A helical minibinder against a bacterial DUF4160 domain-containing protein

The surface this binder covers is a stretch of β-strands and adjoining loops on a bacterial DUF4160 domain-containing protein. It mixes hydrophobic side chains with histidines, amides and a lysine, and includes a glycine loop whose backbone is open to hydrogen bonding. All structures and effects here come from a structure prediction model, so real binding may differ.

Target sequence: MVLGFNHNVRYRDEIFHVQTEDSGIDHPHFITLLFKGGVILCSKKTSYADILKTENLHAVVEELMKEQHKEMMRRLKSGEFDDRAFPSGKTL

Starting binder, 89 residues: MSKKERKEEFIRKVNQALKDIENLKKVIEELKKEYRKVAKKLKKHKGKKAKELEEEAEDIADKIKGSKNYIGFLPEEIKQLIKKYEEQN

Predicted structure:
């Protein structure tokens, strides 16, 4: 099991939380979650079941998790979630 | 930044973190409801449909776990906000 990543990201003067966690070999996948406050804006799941016999599995999974984590931050900064993250001023 | 502005910013950030904890608890309860619905459907299906429902249940469980982990993160964040405010003032 690879230790997860947790990062607060500032985008357009709001704080978002990006989290990537490994489920371990018994359920071989890792998942990235993007939060704005108490709302989950996006999830991304990647299976590594096909590479369980790879040498240095821990290091390979760690690198895949880092890249997925960074990619979620890039997706946020590209504006992909703007409609859900910044609804019209009439809500809330 | 003035002392008054630093105090107002500190209070706003702490209040936002407390609100986020409350909202995450609500999200977890909603996800638990959805999990129970999927689990109930899973008892009625086999084959490909059952595998799809198992995947959906796993995704919900991952979201519950992730939301709980974020709730655990927020009190430490509040502690760090307090520490920084005390050091500046």
């Amino acid at each position: 099991m690879v230790l997860g990543f947790n990062h607060n990201v500032r985008y357009r003067d709001e704080i978002f939380h990006v989290q990537t966690e490994d489920s371990g070999i018994d359920h071989p996948h890792f998942i990235t979650l993007l939060f704005k406050g108490g709302v989950i804006l996006c999830s991304k799941k990647t299976s590594y079941a096909d590479i369980l016999k790879t040498e240095n599995l821990h290091a390979v999974v760690e690198e895949l998790m880092k890249e997925q984590h960074k990619e979620m931050m890039r997706r946020l900064k590209s504006g992909e979630f703007d409609d859900r993250a910044f609804p019209s001023g009439k809500t809330l | 930044m003035s002392k008054k502005e630093r105090k107002e910013e500190f209070i706003r950030k702490v209040n936002q973190a407390l609100k986020d904890i409350e909202n995450l608890k609500k999200v977890i309860e909603e996800l638990k409801k959805e999990y129970r619905k999927v689990a109930k459907k899973l008892k009625k299906h086999k084959g490909k449909k059952a595998k799809e429902l198992e995947e959906e249940a796993e995704d919900i469980a991952d979201k519950i776990k992730g939301s709980k982990n974020y709730i655990g993160f927020l009190p430490e964040e509040i502690k760090q906000l307090i520490k920084k405010y005390e050091e500046q003032n």

The binder's second helix lies along the strands, reaching from target Lys45 and His29, past Ile31 and Phe35, to His17 and Asn8. Its first helix meets the target loop at Gly37 and Gly38. Each variant mutates the best binder so far, called the reference, and is compared with it.

1. N23T and Y70A change both helices. Binder Asn23 only grazes target Gly38, while binder Tyr70 rests against target His17 and Phe35. Predicted binding is much weaker, and the starting design remains the reference. The variant cannot be placed reliably on the target, so there are no new contacts to read. Losing the aromatic ring is a plausible cause, though the two mutations are not separated.

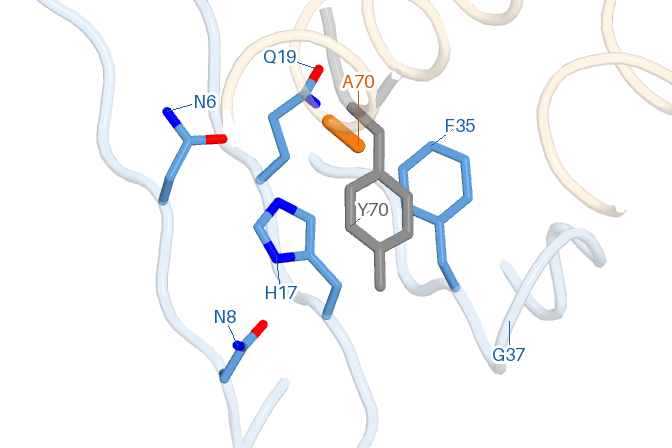
Y70A, laid onto the earlier pose near target His17 and Phe35, with the old side chain gray, the new one orange and target residues blue. Only one of the repeated predictions is pictured each time, with dashes for its possible hydrogen bonds; the text follows the consensus of the predictions, so the two can differ.

2. D62Q replaces a second-helix aspartate that hydrogen bonds to target His29 and sits against both His29 and Ile31. The mutation is computed to be strongly unfavorable. Glutamine keeps only the Ile31 contact, and binder Glu58 also leaves His29. A new hydrogen bond from binder Asn69 to target Glu21 apparently cannot make up for releasing the histidine.

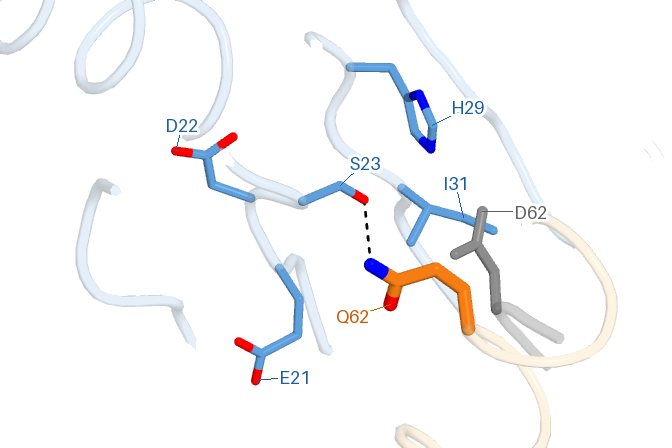
D62Q beside target Glu21, His29 and Ile31.

3. L24A shortens a first-helix leucine that touches target Phe35 and Gly38. Predicted binding is stronger, and this variant becomes the reference. Alanine contacts only Gly38, but binder Asn23 now hydrogen bonds to the target Gly37 backbone and lies against Gly38, and binder Val27 reaches target Val39. The smaller side chain probably lets the helix settle against the loop.

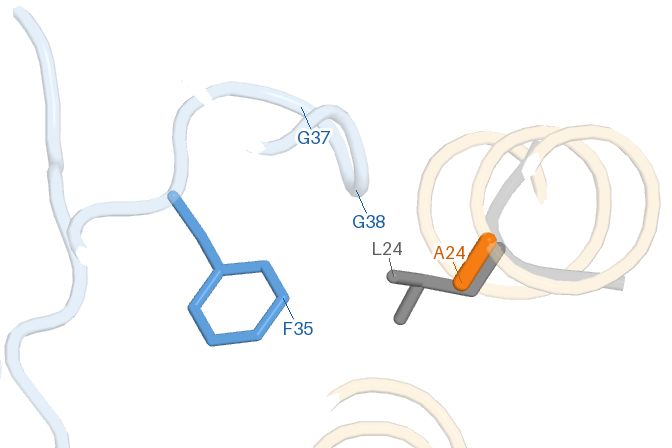
L24A with target Phe35, Gly37 and Gly38.

4. Y70S removes the ring that now covers target His17, Phe35 and Gly38. The result is far weaker predicted binding. Serine retains only Phe35, and binder Asn23 loses its packing against target Gly38. A small polar side chain seems unable to replace the broad surface that tyrosine buries here.

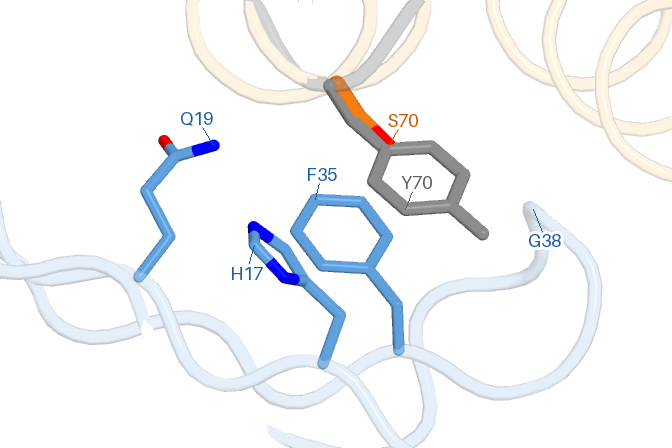
Y70S among target His17, Gln19, Phe35 and Gly38.

5. D20N and K68F each remove a charge. Binder Asp20 lies against target Gly37, while Lys68, on the second helix, has no lasting target contact. The pair is computed to be favorable, and both are carried forward. Asn20 keeps the same contact and Phe68 finds no steady partner, so the contacts neither explain the gain nor assign it to one mutation.

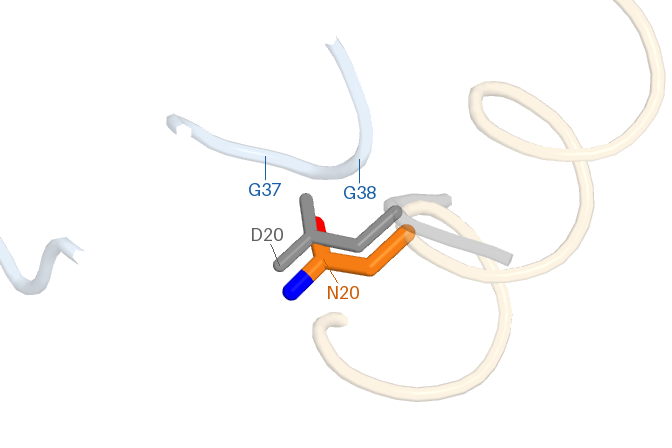
D20N next to target Gly37 and Gly38.

6. D62Y and S67W put large aromatics on the second helix. Binder Asp62 engages target His29 and Ile31, and binder Ser67 brushes target Phe35 and Ile40. Predicted binding is much weaker. The binder shifts, with Trp67 spreading over target Phe35 and Gly37 through Ile40, and Tyr62 leaving target His29 to lie against Gln19, Glu21, Ile31 and Leu33. New polar links form, but binder Asn23 loses its loop hydrogen bond and Val27 its packing, suggesting that the added bulk displaces a better arrangement.

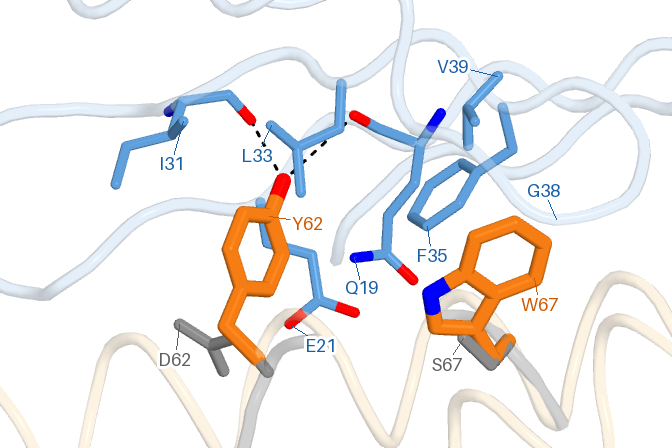
D62Y and S67W, with the old binder laid onto the new pose, near target Gln19, Ile31, Leu33 and Phe35.

7. D62Y alone replaces the same aspartate at target His29 and Ile31. Predicted binding is essentially unchanged, and the reference stays. Tyrosine preserves both contacts, including the His29 hydrogen bond, and adds target Ser23, although binder Glu58 slips off the histidine. Engaging His29 from position 62 seems to matter more than charge, and the previous loss likely needed Trp67, alone or together with the tyrosine.

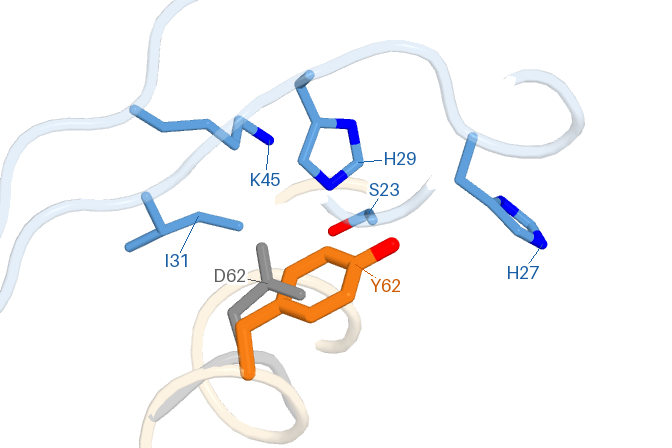
D62Y with target Ser23, His29 and Ile31.

8. D59E and E77L sit toward opposite ends of the interface. Binder Asp59 forms a salt bridge with target Lys45, and binder Glu77 just reaches target Asn8. The pair is computed to be neutral and is not kept. Glu59 trades the salt bridge for a hydrogen bond to target Ser43, while Leu77 remains marginal. Neither original interaction looks essential.

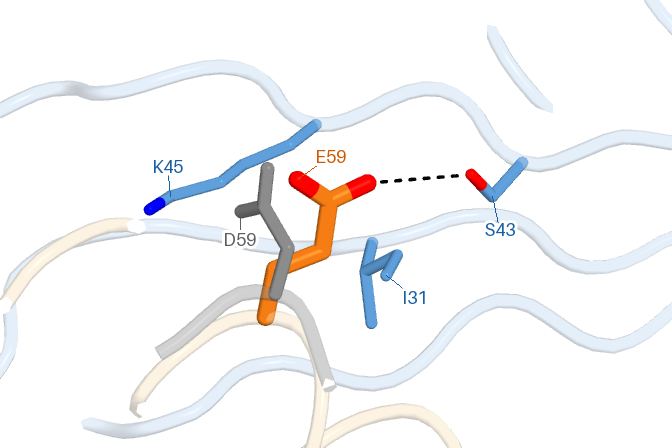
D59E near target Ile31, Ser43 and Lys45.

9. E30K reverses the charge of a first-helix glutamate with no persistent target contact. There is no appreciable change in predicted binding, and Glu30 stays. Lysine finds no steady partner either, as expected for a position outside the interface.

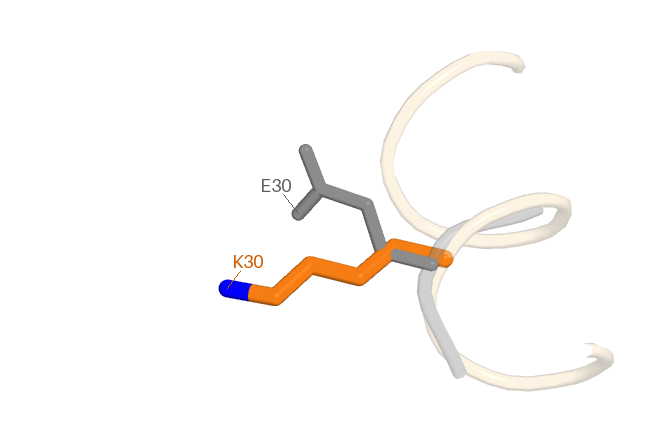
E30K, with no target residue close enough to be drawn.

10. E58D shortens a second-helix glutamate that leans on target His29 and pairs with Lys45. Predicted binding holds level, leaving the reference in place. Asp58 scarcely reaches the lysine, but binder Asp62 takes up a salt bridge to it. The neighboring acids can apparently cover for one another.

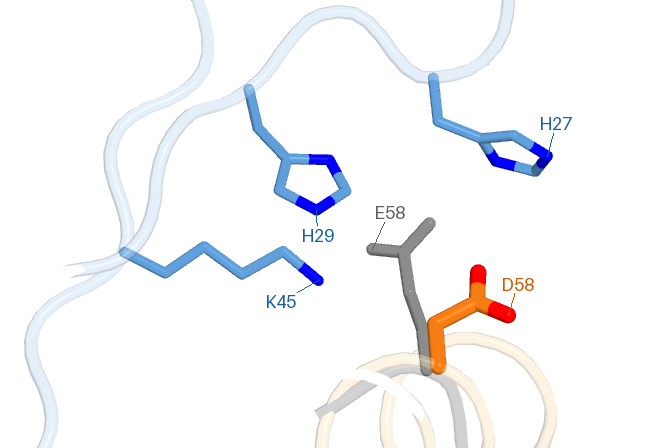
E58D beside target His27, His29 and Lys45.

11. N23F and Y70Q alter two partners of the glycine loop. Binder Asn23 hydrogen bonds to the target Gly37 backbone and touches Gly38; binder Tyr70 covers target His17, Phe35 and Gly38 and bonds to the Gly38 backbone. Together they are computed to be strongly unfavorable. Phe23 cannot make the hydrogen bond and only skims Gly38. Gln70 still meets His17 and Phe35 and bonds to the Gly37 backbone, while binder Glu58 gains a bond to target His27. Losing either the asparagine's amide or the tyrosine's ring could be responsible.

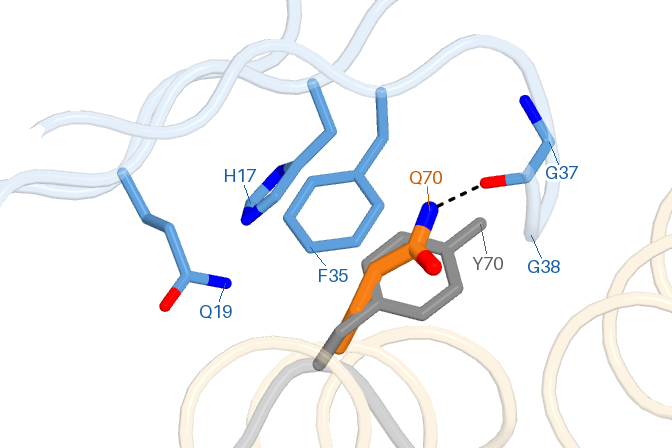
Y70Q with target His17, Phe35, Gly37 and Gly38.

12. A24L restores leucine where alanine touches target Gly38, and E58S removes the glutamate at target His29 and Lys45. Predicted binding is weaker. Ser58 hydrogen bonds to Lys45, and binder Glu55 and Asp62 form salt bridges with it. Leu24 regains target Phe35, but binder Val27 loses target Val39 and binder Tyr70 loses target Gly38. This fits leucine propping the binder off the loop, though E58S may contribute.

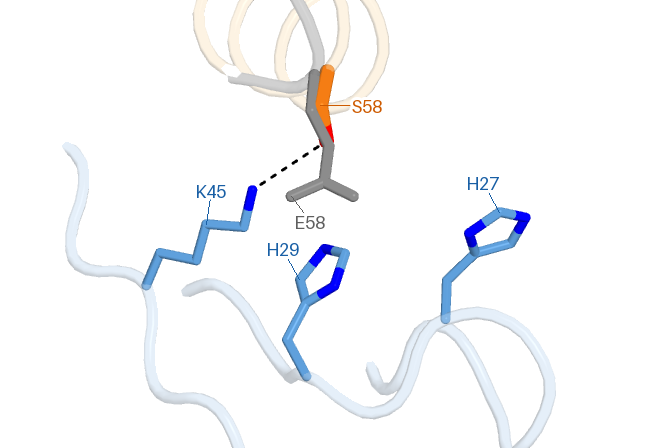
E58S near target His27, His29 and Lys45.

13. K63I exchanges a second-helix lysine lying against target Ile40. The mutation is computed to be unfavorable. Isoleucine makes only glancing contact with target Leu33, Ile40 and Ser43, while binder Asp62 gains a salt bridge to target Lys45. Lysine's long, flexible chain probably reaches Ile40 better than a short, branched one.

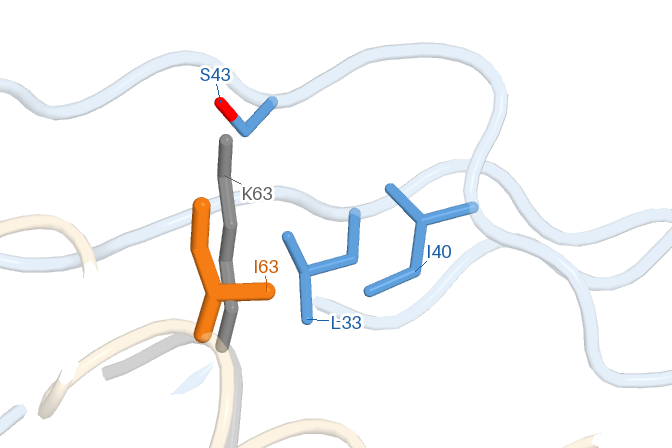
K63I among target Leu33, Ile40 and Ser43.

14. D59E, now alone, lengthens the aspartate paired with target Lys45. Predicted binding is about the same, and Asp59 is retained. Glutamate gives up the salt bridge and merely brushes target Ser43, again suggesting that this particular ion pair is dispensable.

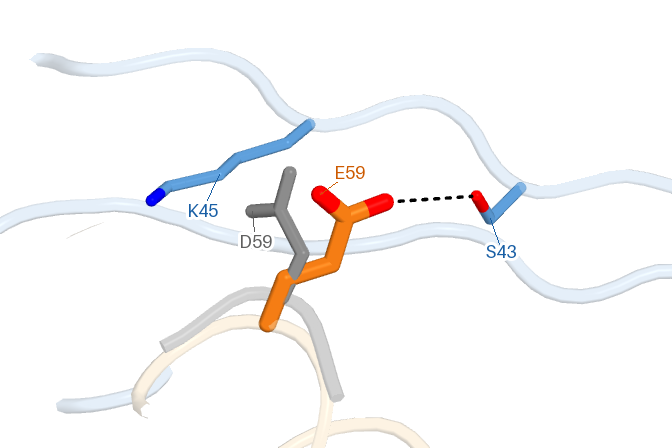
D59E beside target Ser43 and Lys45.

15. N23H replaces the asparagine bonded to the target Gly37 backbone, and Y70F removes the hydroxyl from the tyrosine bonded to the target Gly38 backbone. The variant has weaker predicted binding. His23 keeps its hydrogen bond but no longer packs against Gly38. Phe70 still covers target His17, Phe35 and Gly38, without the hydrogen bond. A poorer fit at the loop is plausible, but cannot be pinned on either mutation.

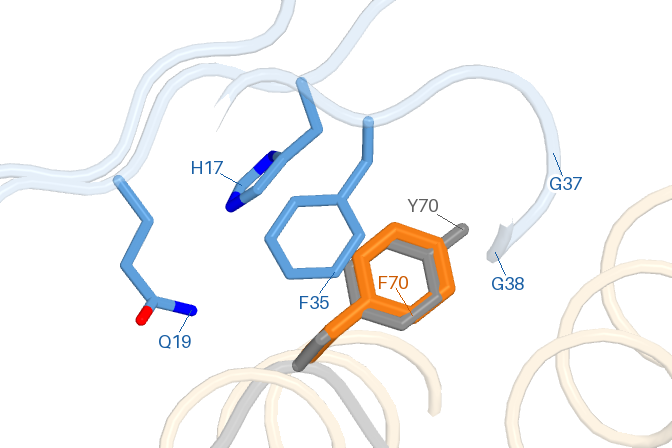
Y70F with target His17, Phe35 and Gly38.

16. N20I puts a hydrophobic side chain where asparagine touches target Gly37. The computed effect is negligible, and the reference is unchanged. Isoleucine holds the same contact, while binder Tyr70 loses its hydrogen bond and packing at target Gly38. That suggests the tyrosine's main contribution lies at target His17 and Phe35.

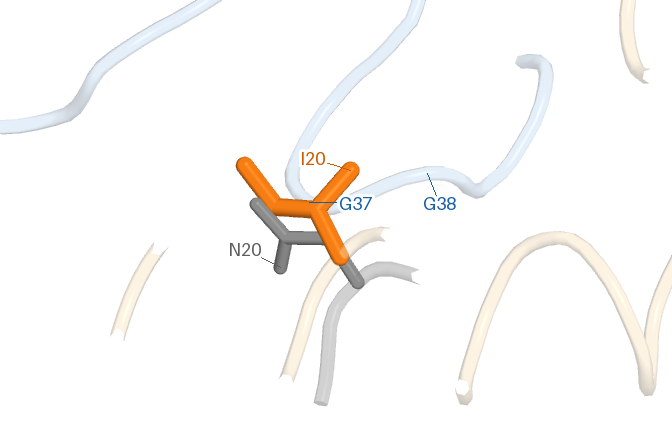
N20I next to target Gly37 and Gly38.

17. N69G and P75A both fall in the second helix. Asn69 lightly touches target Gln19 and Glu21, and Pro75 has no stable target contact. Predicted binding is stronger, and both enter the reference. Gly69 grazes Gln19 and Ala75 stays out of the interface. Binder Phe73 gains packing against target Asn8, while binder Tyr70 loses its backbone hydrogen bond to the loop. Replacing proline may relax the helix, or glycine may ease its approach; the variant does not distinguish these.

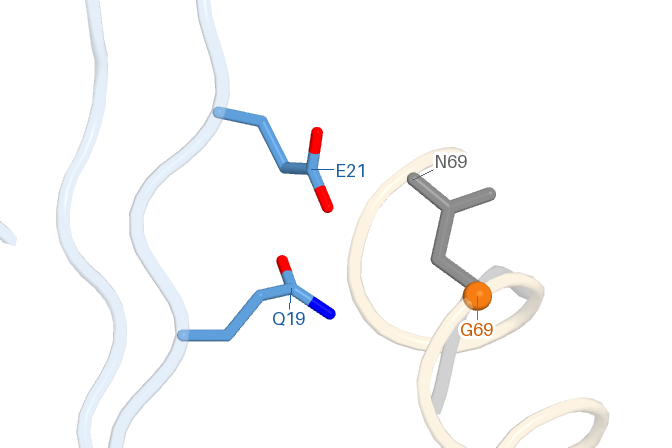
N69G near target Gln19 and Glu21.

18. V27D changes the first-helix valine resting on target Val39, and S67L enlarges the serine at the edge of target Phe35 and Ile40. The combination is computed to be highly unfavorable. Leu67 packs against both of those residues, but Asp27 only skims target Gly38, Val39 and Ile40. A carboxylate beside a hydrophobic patch is likely costly, and bulk at position 67 may also crowd the interface.

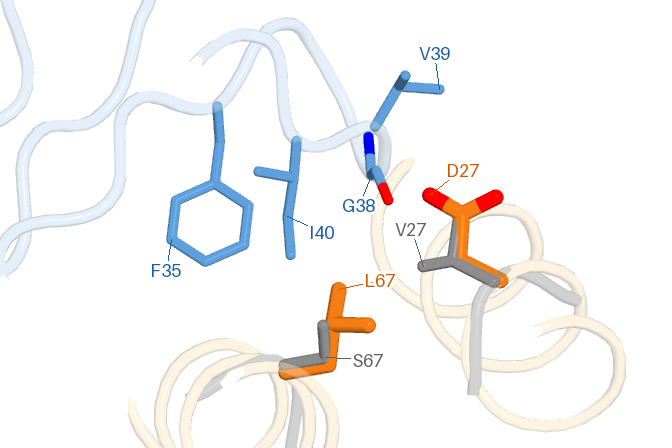
V27D and S67L with target Phe35, Gly38, Val39 and Ile40.

19. N23H and D62E replace the asparagine bonded to the target Gly37 backbone and the aspartate at target His29 and Ile31. Predicted binding is weaker, so neither is kept. Glu62 preserves its contacts and adds a salt bridge to target Lys45, though binder Glu58 leaves His29. His23 loses the loop hydrogen bond, and binder Tyr70 comes off target Gly38. Both variants containing His23 fare worse, which casts suspicion on it without isolating it.

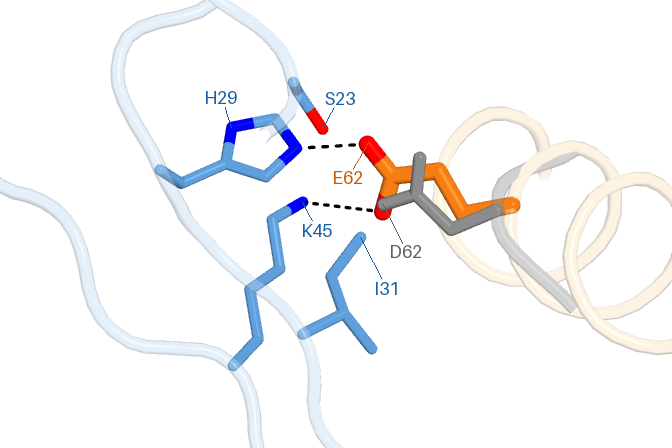
D62E beside target His29, Ile31 and Lys45.

The best design is variant 17, which carries D20N, L24A, K68F, N69G and P75A. Its predicted binding is much stronger than that of the starting binder, and its interface is modelled with confidence.

Final binder: MSKKERKEEFIRKVNQALKNIENAKKVIEELKKEYRKVAKKLKKHKGKKAKELEEEAEDIADKIKGSFGYIGFLAEEIKQLIKKYEEQN

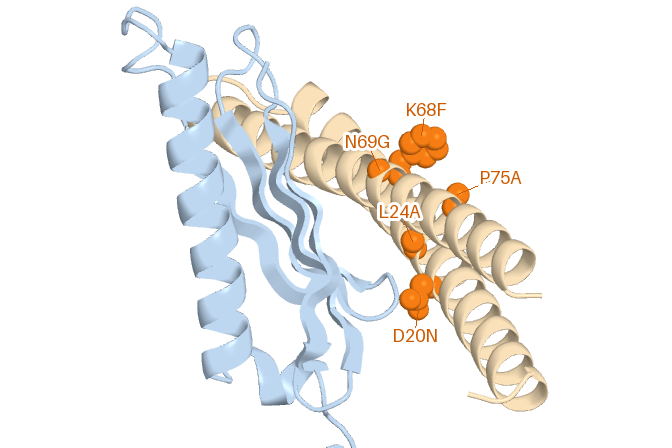
The final complex, with the target pale blue, the binder pale orange and side chains that differ from the start as orange spheres.

The predictions favor a second helix anchored at binder positions 62 and 70. Position 70 wants a broad ring over target His17 and Phe35, with tyrosine the best supported. Position 62 wants a side chain that hydrogen bonds to target His29 and packs against it and Ile31, as aspartate or tyrosine can. Binder Lys63 is preferred to isoleucine at target Ile40. The binder's Gly66 backbone bonds to target Gln19, and binder Phe73 and Glu77 finish the interface around target Asn8. Acidic residues suit the area around target Lys45, but their exact pairing is flexible.

At the glycine loop, the predictions favor a close fit of the first helix, with a small residue at binder position 24, Asn23 bonded to the target backbone and Val27 against target Val39. Binder Asn20 with Phe68, and Gly69 with Ala75, are favored as pairs. The clearest things to avoid are stripping the ring from position 70 and releasing target His29 from position 62. Bulk at position 67, an acid at 27 and replacements for Asn23 also look unfavorable in the models, although each appears only alongside another mutation.